Nanobody mutations at the interface with SdhE

The target is the FAD assembly factor SdhE from Methylophilaceae.

Target sequence: MMADAQTANTPTIDTHDAELRRMEWRCRRGMLEMDLLFVDFVSRHLPSLSDTQISALDKLLDLPDNELWNLVSEGEDVSDLATAQVLTMLRSKQ

Starting nanobody: DVQLQASGGGSVQAGGSLRLSCVASQNITGLSTMGWYRQVPGSQRERVALISRRLILYAGSVEGRFTISRDNAKNSIYLQMNNLKPEDSAVYYCRATLSDPYWGQGTQVTVSS

The two are predicted to dock like this:
Amino acid sequence: MMADAQTANTPTIDTHDAELRRMEWRCRRGMLEMDLLFVDFVSRHLPSLSDTQISALDKLLDLPDNELWNLVSEGEDVSDLATAQVLTMLRSKQ
Amino acid sequence: DVQLQASGGGSVQAGGSLRLSCVASQNITGLSTMGWYRQVPGSQRERVALISRRLILYAGSVEGRFTISRDNAKNSIYLQMNNLKPEDSAVYYCRATLSDPYWGQGTQVTVSS
Repeated sequence: MMADAQTANTPTIDTHDAELRRMEWRCRRGMLEMDLLFVDFVSRHLPSLSDTQISALDKLLDLPDNELWNLVSEGEDVSDLATAQVLTMLRSKQ
Repeated sequence: DVQLQASGGGSVQAGGSLRLSCVASQNITGLSTMGWYRQVPGSQRERVALISRRLILYAGSVEGRFTISRDNAKNSIYLQMNNLKPEDSAVYYCRATLSDPYWGQGTQVTVSS
């Protein structure tokens, strides 16, 4: 058995950075319009997301590209606050 | 090609409940996303609820009153609609997404005050 069991209290050294790089890689979708929004989002917003916003992003990135684009491009209200905040960040350029 | 068949619409008085059903022609575990939309004549369809493997989203106007659910064994999703209001009156459509979106036929919901 490997001795490297995962624990609830992961060391802080670069674990956050590894998670952000994983999310950054997943943000490259191969669809031009969406990738342009994600480049801006990764640069301006990803490093400062709260834990609930990271969880919301993680779930959004599991959607197929057409559904994710539909959510981002349509501006419709959603009731979950963290999801709504992430969608707003994706729609905004600063 | 995915075929979707929605049912369960009808007429109720305000405060009442309805349960919509949508049956898919293939195993829904292979569908990434399913959901419910509604349309009032003269308006665009609006998303009411979305369900995926890890995500359930509701429109703000229905939160707390509507519940989407999935039963993989029956290849179905459902929309339990409670405390219905006249503004919930619309044609309700089931949607599923694989690589492309697929739509069911609409089912009419009419809520009278």

Every structure and outcome here is a computed prediction, with no laboratory measurement behind it.

1. Benchmarked against the starting design, the variant with S52P, L57I, A59V and L98M ranks far lower for predicted binding. In the binder's CDR2, Leu57 originally rests against target Leu71 and Thr83, while the other three residues only graze SdhE. The variant has no reliable pose, so the cause is unclear.

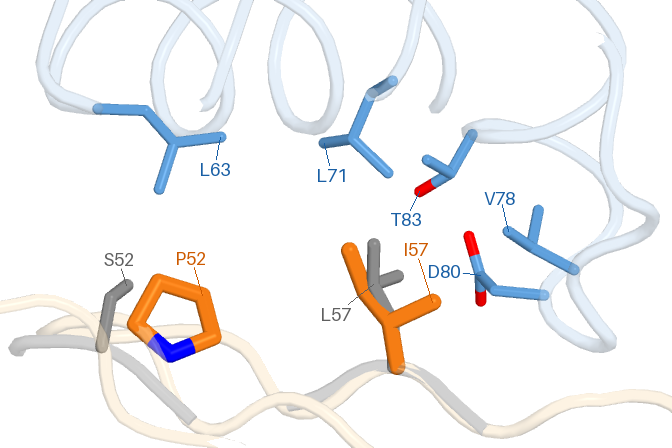
L57I and S52P are overlaid on the earlier pose near target Leu63, Leu71 and Thr83, with old side chains gray, new ones orange and target residues blue. Only one of the repeated predictions is pictured each time, with dashes for its possible hydrogen bonds; the description keeps to bonds found in a majority of the models.

2. Engineered into the starting design, the CDR1 mutations G30D and T33S tighten predicted binding. Binder Thr33 only brushes the target, whereas Ser33 hydrogen-bonds to target Glu67. Position 30 makes no lasting contact either way, which suggests, without proving, that the serine matters more. Both mutations are carried forward.

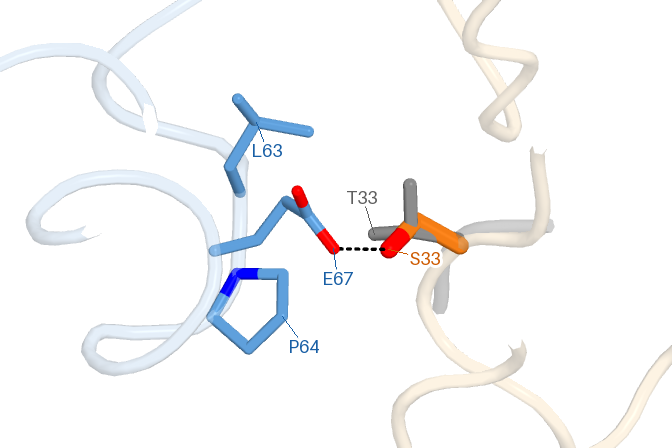
T33S is shown beside target Leu63, Pro64 and Glu67.

3. Once A59V and D100G are made in the best design so far, the modelled interaction is undermined. Both binder positions remain marginal contacts, but framework Arg47 loses its packing and salt bridge with target Glu76, so the harm may be indirect.

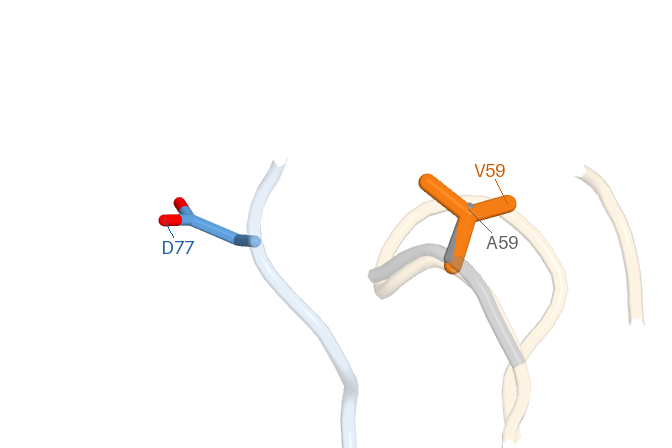
A59V is shown beside target Asp77.

4. Relative to the best design so far, S33Y with R53H makes the predicted interaction much weaker. Beforehand, binder Ser33 bonds to target Glu67 and binder Arg53 pairs with target Asp62. The variant cannot be placed confidently; tyrosine may be too bulky for the serine's site.

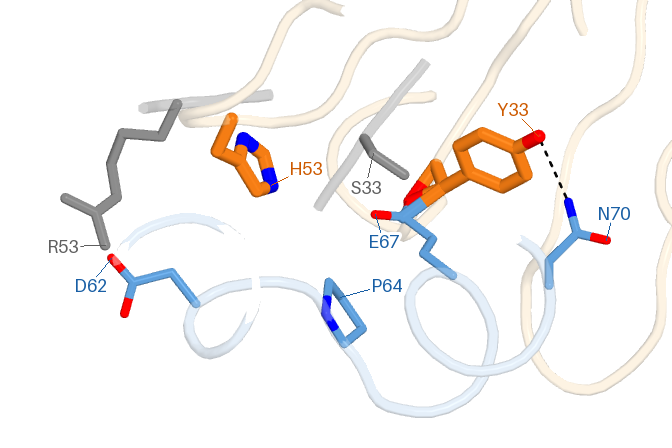
S33Y and R53H appear with target Asp62, Pro64 and Glu67.

5. The model estimates that S52Y with R54Q diminishes binding. Binder Tyr52 gains packing against target Asp62, Leu63 and Pro64, but binder Gln54 lacks arginine's salt bridge to target Asp58. Hydrogen bonds from binder Ser33 and Tyr37 also disappear, and the added packing apparently cannot compensate.

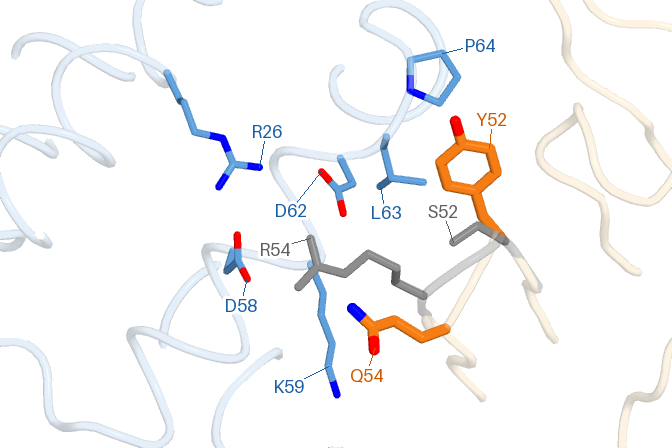
R54Q and S52Y appear with target Asp58, Lys59, Asp62, Leu63 and Pro64.

6. Compared with the best design so far, the variant with S33Y, R54Q, L98F and S99Q ranks far lower for predicted binding. It replaces the binder side chains that bond to target Glu67 and Asp58, and no dependable pose emerges. S33Y is again a suspect, though never tested alone.

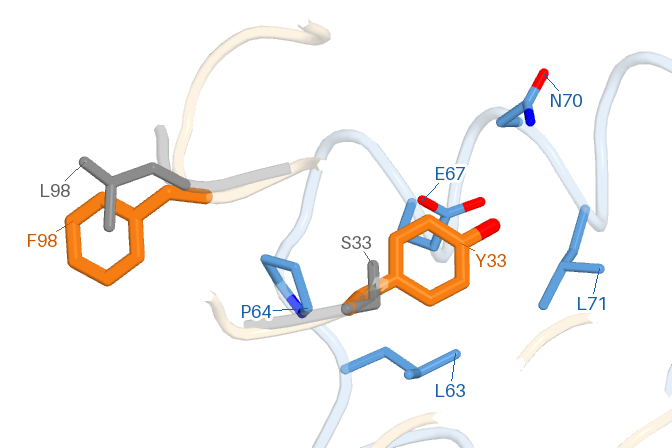
S33Y and L98F are overlaid on the earlier pose near target Pro64 and Glu67.

7. Built into the best design so far, L50F, R54L, L57Y and T97S greatly loosen predicted binding. Binder Leu50 and Leu57 normally lie against target Glu67 and Leu71, respectively. Aromatic rings may crowd that helix, and leucine cannot replace binder Arg54's salt bridge, but the new contacts are uncertain.

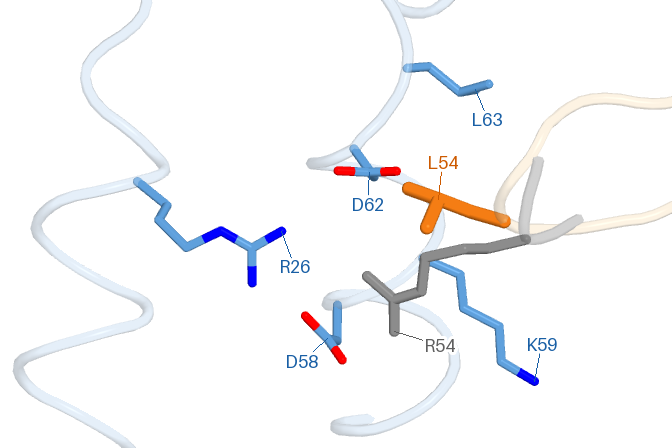
R54L is overlaid on the earlier pose near target Asp58, Lys59 and Asp62.

8. Once S52D and D100N are made, the predicted interaction stays about as in the best design so far. Binder Asp52 settles against target Leu63, while binder Ser33 trades its hydrogen bond to target Glu67 for packing. Binder position 100 stays peripheral. Gains and losses may cancel, and neither mutation is kept.

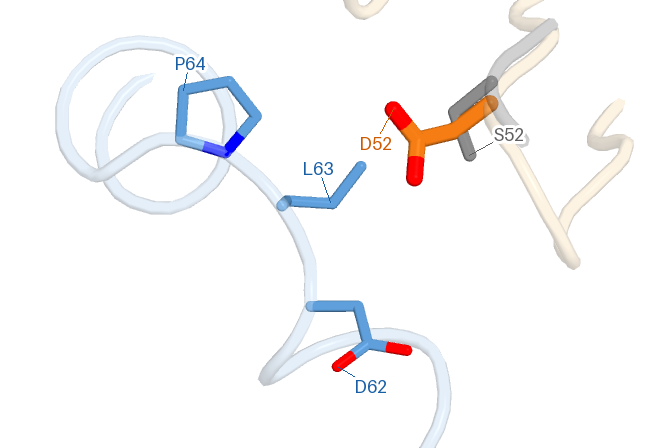
S52D is shown beside target Asp62, Leu63 and Pro64.

9. Relative to the best design so far, S32G, R53K, L98G and P101F make the predicted interaction stronger. In the binder's CDR3, Phe101 lies across target Asn66, Glu67 and Asn70, where proline hardly reached, and the binder backbone at Gly98 bonds to target Asn66. These gains plausibly outweigh the lost packing of binder Ser32 on target Pro64 and salt bridge from binder Arg53 to target Asp62. All four mutations are carried forward.

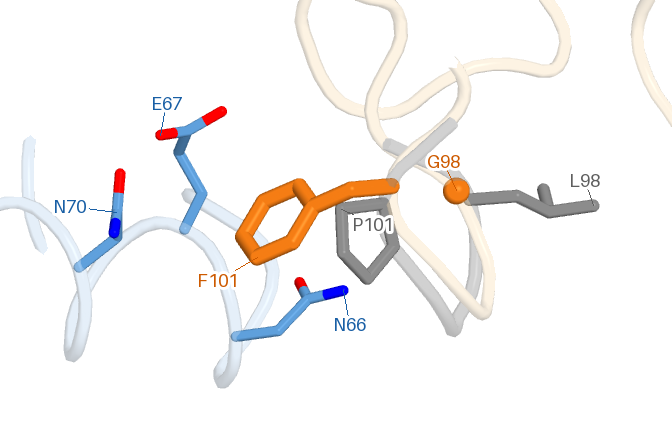
P101F and L98G appear with target Asn66, Glu67 and Asn70.

10. By the model's estimate, G32S, S33D, L50Y and F101Y sharply diminish binding. Binder Ser33, Leu50 and Phe101 all contact target Glu67 beforehand. No trustworthy pose results, but an aspartate beside that glutamate could be repelled.

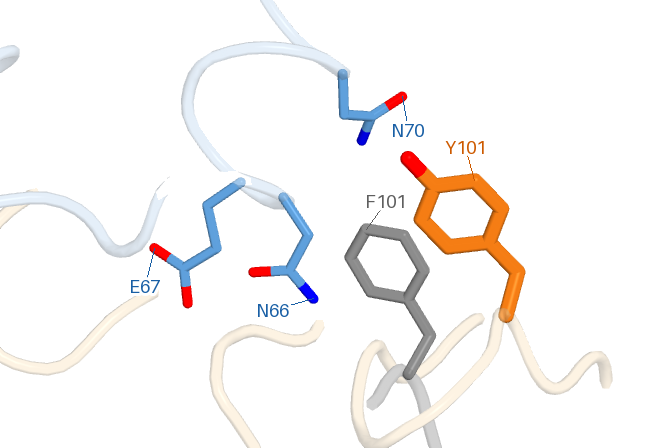
F101Y is shown beside target Asn66, Glu67 and Asn70.

11. Against the best design so far, the variant with G32D, L55I, Y58R and T97L ranks far lower for predicted binding. Binder Leu55 had nestled against target Lys59, Leu60 and Leu63, and binder Tyr58 had backbone bonds with target Ser79. Leucine also lacks the hydroxyl that suits binder Thr97 to target Glu67. Without a reliable pose, the cause remains open.

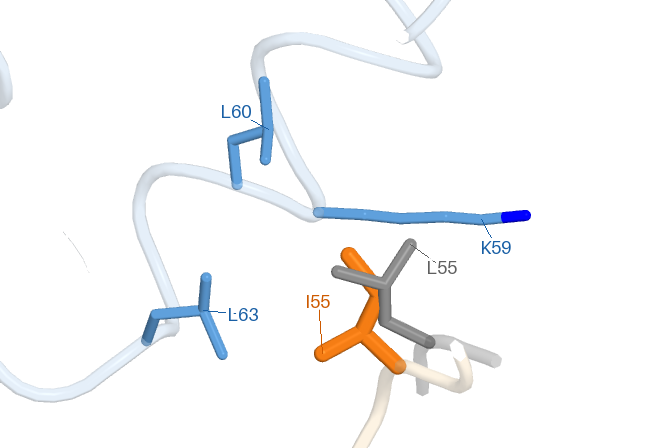
L55I is shown beside target Lys59, Leu60 and Leu63.

12. Introduced into the best design so far, R54V, L57N, A59V and G98E loosen predicted binding severely. The variant's placement is uncertain. Losing binder Arg54's salt bridges to target Asp58 and Asp62 could contribute, as could facing target Leu71 with a polar asparagine.

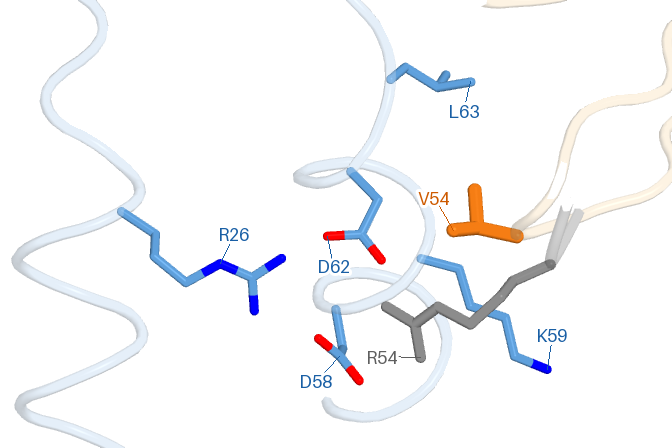
R54V is overlaid on the earlier pose near target Asp58 and Asp62.

13. With D30N, L31F, S99Y and F101S in place, the modelled interaction is undermined. Binder Ser101 hydrogen-bonds to target Asn66 but gives up the ring's broad packing, and binder Gly98 loses its backbone bond. The other mutated positions make little or no contact, so losing phenylalanine is the likeliest cause.

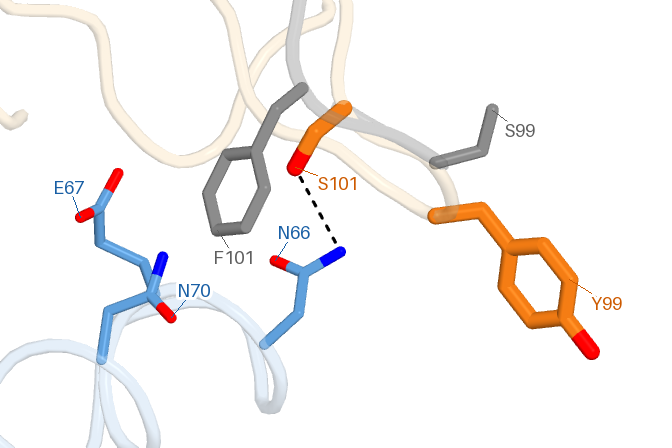
F101S and S99Y appear with target Asn66, Glu67 and Asn70.

14. Relative to the best design so far, R54W with R95Y makes the predicted interaction far weaker. Binder Trp54 leans on target Asp62, and binder Tyr95 packs against and hydrogen-bonds to target Glu67. Both arginines' salt bridges are gone, however, suggesting that these acidic sites favor positive charge over aromatic surface.

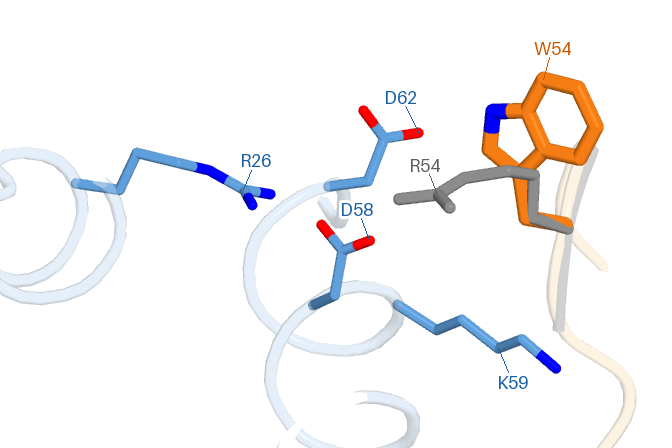
R54W is shown beside target Arg26, Asp58, Lys59 and Asp62.

15. The model estimates that R95F with T97K greatly diminishes binding. Binder Arg95 and Thr97 had both engaged target Glu67, with the arginine also bonding to target Asn70. No convincing pose remains although net charge is unchanged, hinting that the placement of charge matters.

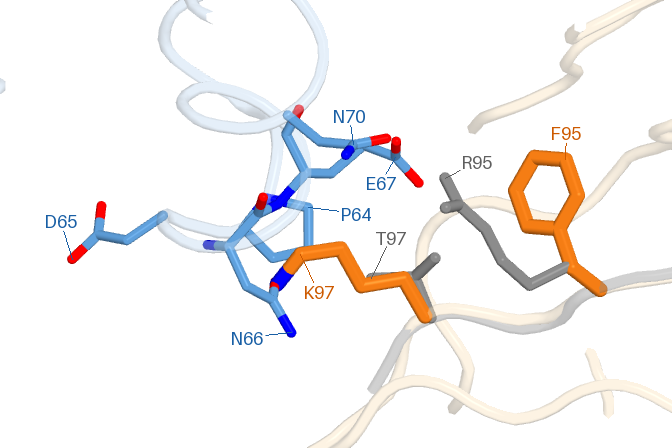
T97K and R95F are overlaid on the earlier pose near target Pro64, Glu67 and Asn70.

16. Benchmarked against the best design so far, the variant with G98L and F101G ranks lower for predicted binding. The binder loses Phe101's packing, Gly98's bond to target Asn66 and Ser33's bond to target Glu67. A restored backbone bond from binder Ser99 to target Asn66 seems insufficient to offset this.

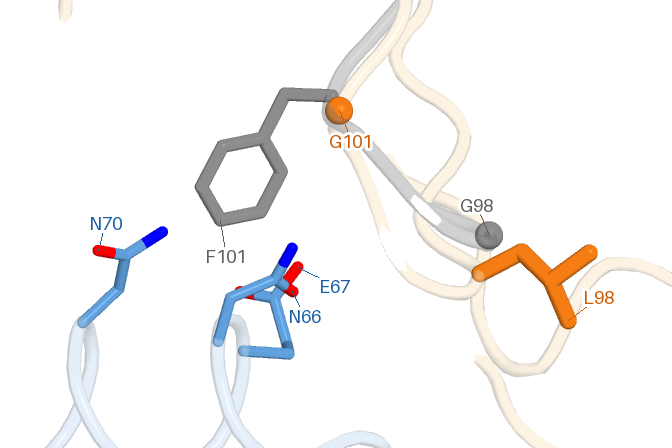
F101G and G98L appear with target Asn66, Glu67 and Asn70.

17. Engineered into the best design so far, S52G and T97D loosen predicted binding drastically. Binder position 52 still only skims target Leu63. Binder Asp97 bonds to the backbone of target Glu67 but brings two negative charges together, a likely penalty, and binder Gly98 loses its bond to target Asn66.

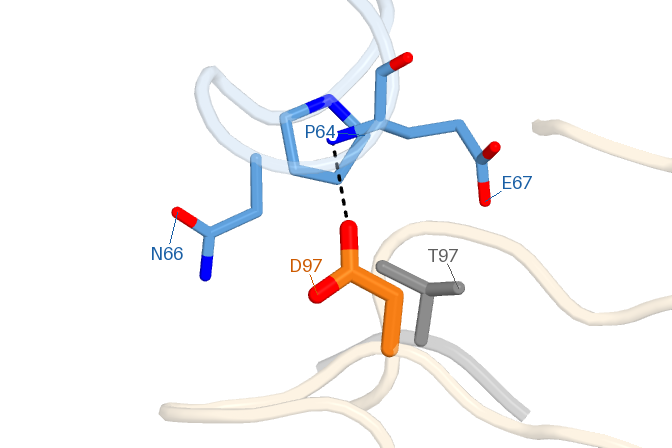
T97D is shown beside target Pro64, Asn66 and Glu67.

18. Once L55H and F101D are made, the modelled interaction is badly undermined. Binder Leu55 had covered target Lys59, Leu60 and Leu63, while binder Phe101 lay against target Glu67 and its neighbors. The new pose is unreliable, but polar replacements probably spoil this packing.

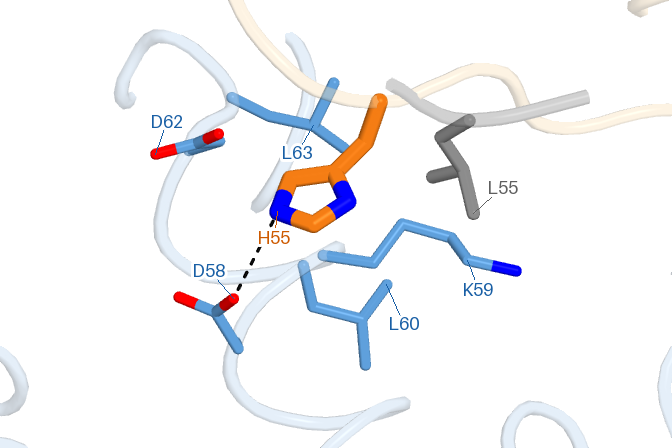
L55H is shown beside target Lys59, Leu60 and Leu63.

The best design overall comes from round 9 and carries G30D, S32G, T33S, R53K, L98G and P101F. Its predicted binding is far better than the starting design's, with moderate confidence in the modelled interface.

Final nanobody: DVQLQASGGGSVQAGGSLRLSCVASQNITDLGSMGWYRQVPGSQRERVALISKRLILYAGSVEGRFTISRDNAKNSIYLQMNNLKPEDSAVYYCRATGSDFYWGQGTQVTVSS

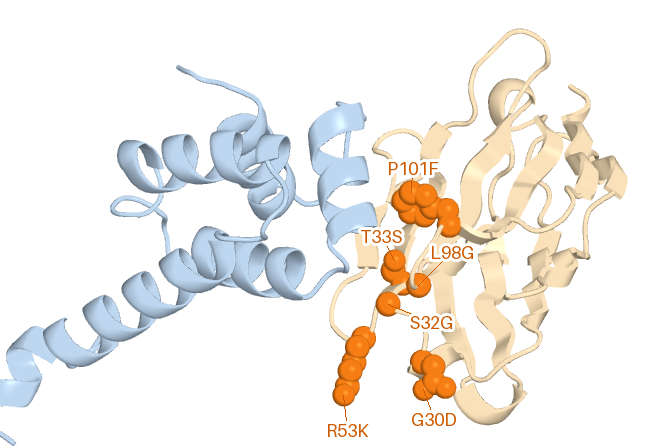
The final complex shows the target in pale blue and the binder in pale orange, with side chains that differ from the start as orange spheres.

The predictions favor a binder that meets SdhE's acidic surface with well-placed positive charges and small hydrogen-bond donors. Target Glu67 is central, held by binder Ser33, Arg95 and Thr97. Binder Arg54 pairs with target Asp58 and Asp62, despite the nearby target Arg26. Framework Arg47, never mutated here, pairs with target Glu74 and Glu76, and the backbone of binder Tyr58 bonds to target Ser79.

Around these polar contacts, the predictions favor binder leucines at 50, 55 and 57 against the target's helices, and phenylalanine at 101 together with glycine at 98 near target Asn66. They disfavor acidic residues at binder positions 33, 97 and 101, tyrosine at 33, aromatic rings at 50, and uncharged replacements for Arg54 or Arg95. Because every round combines mutations, each single-position preference remains an inference.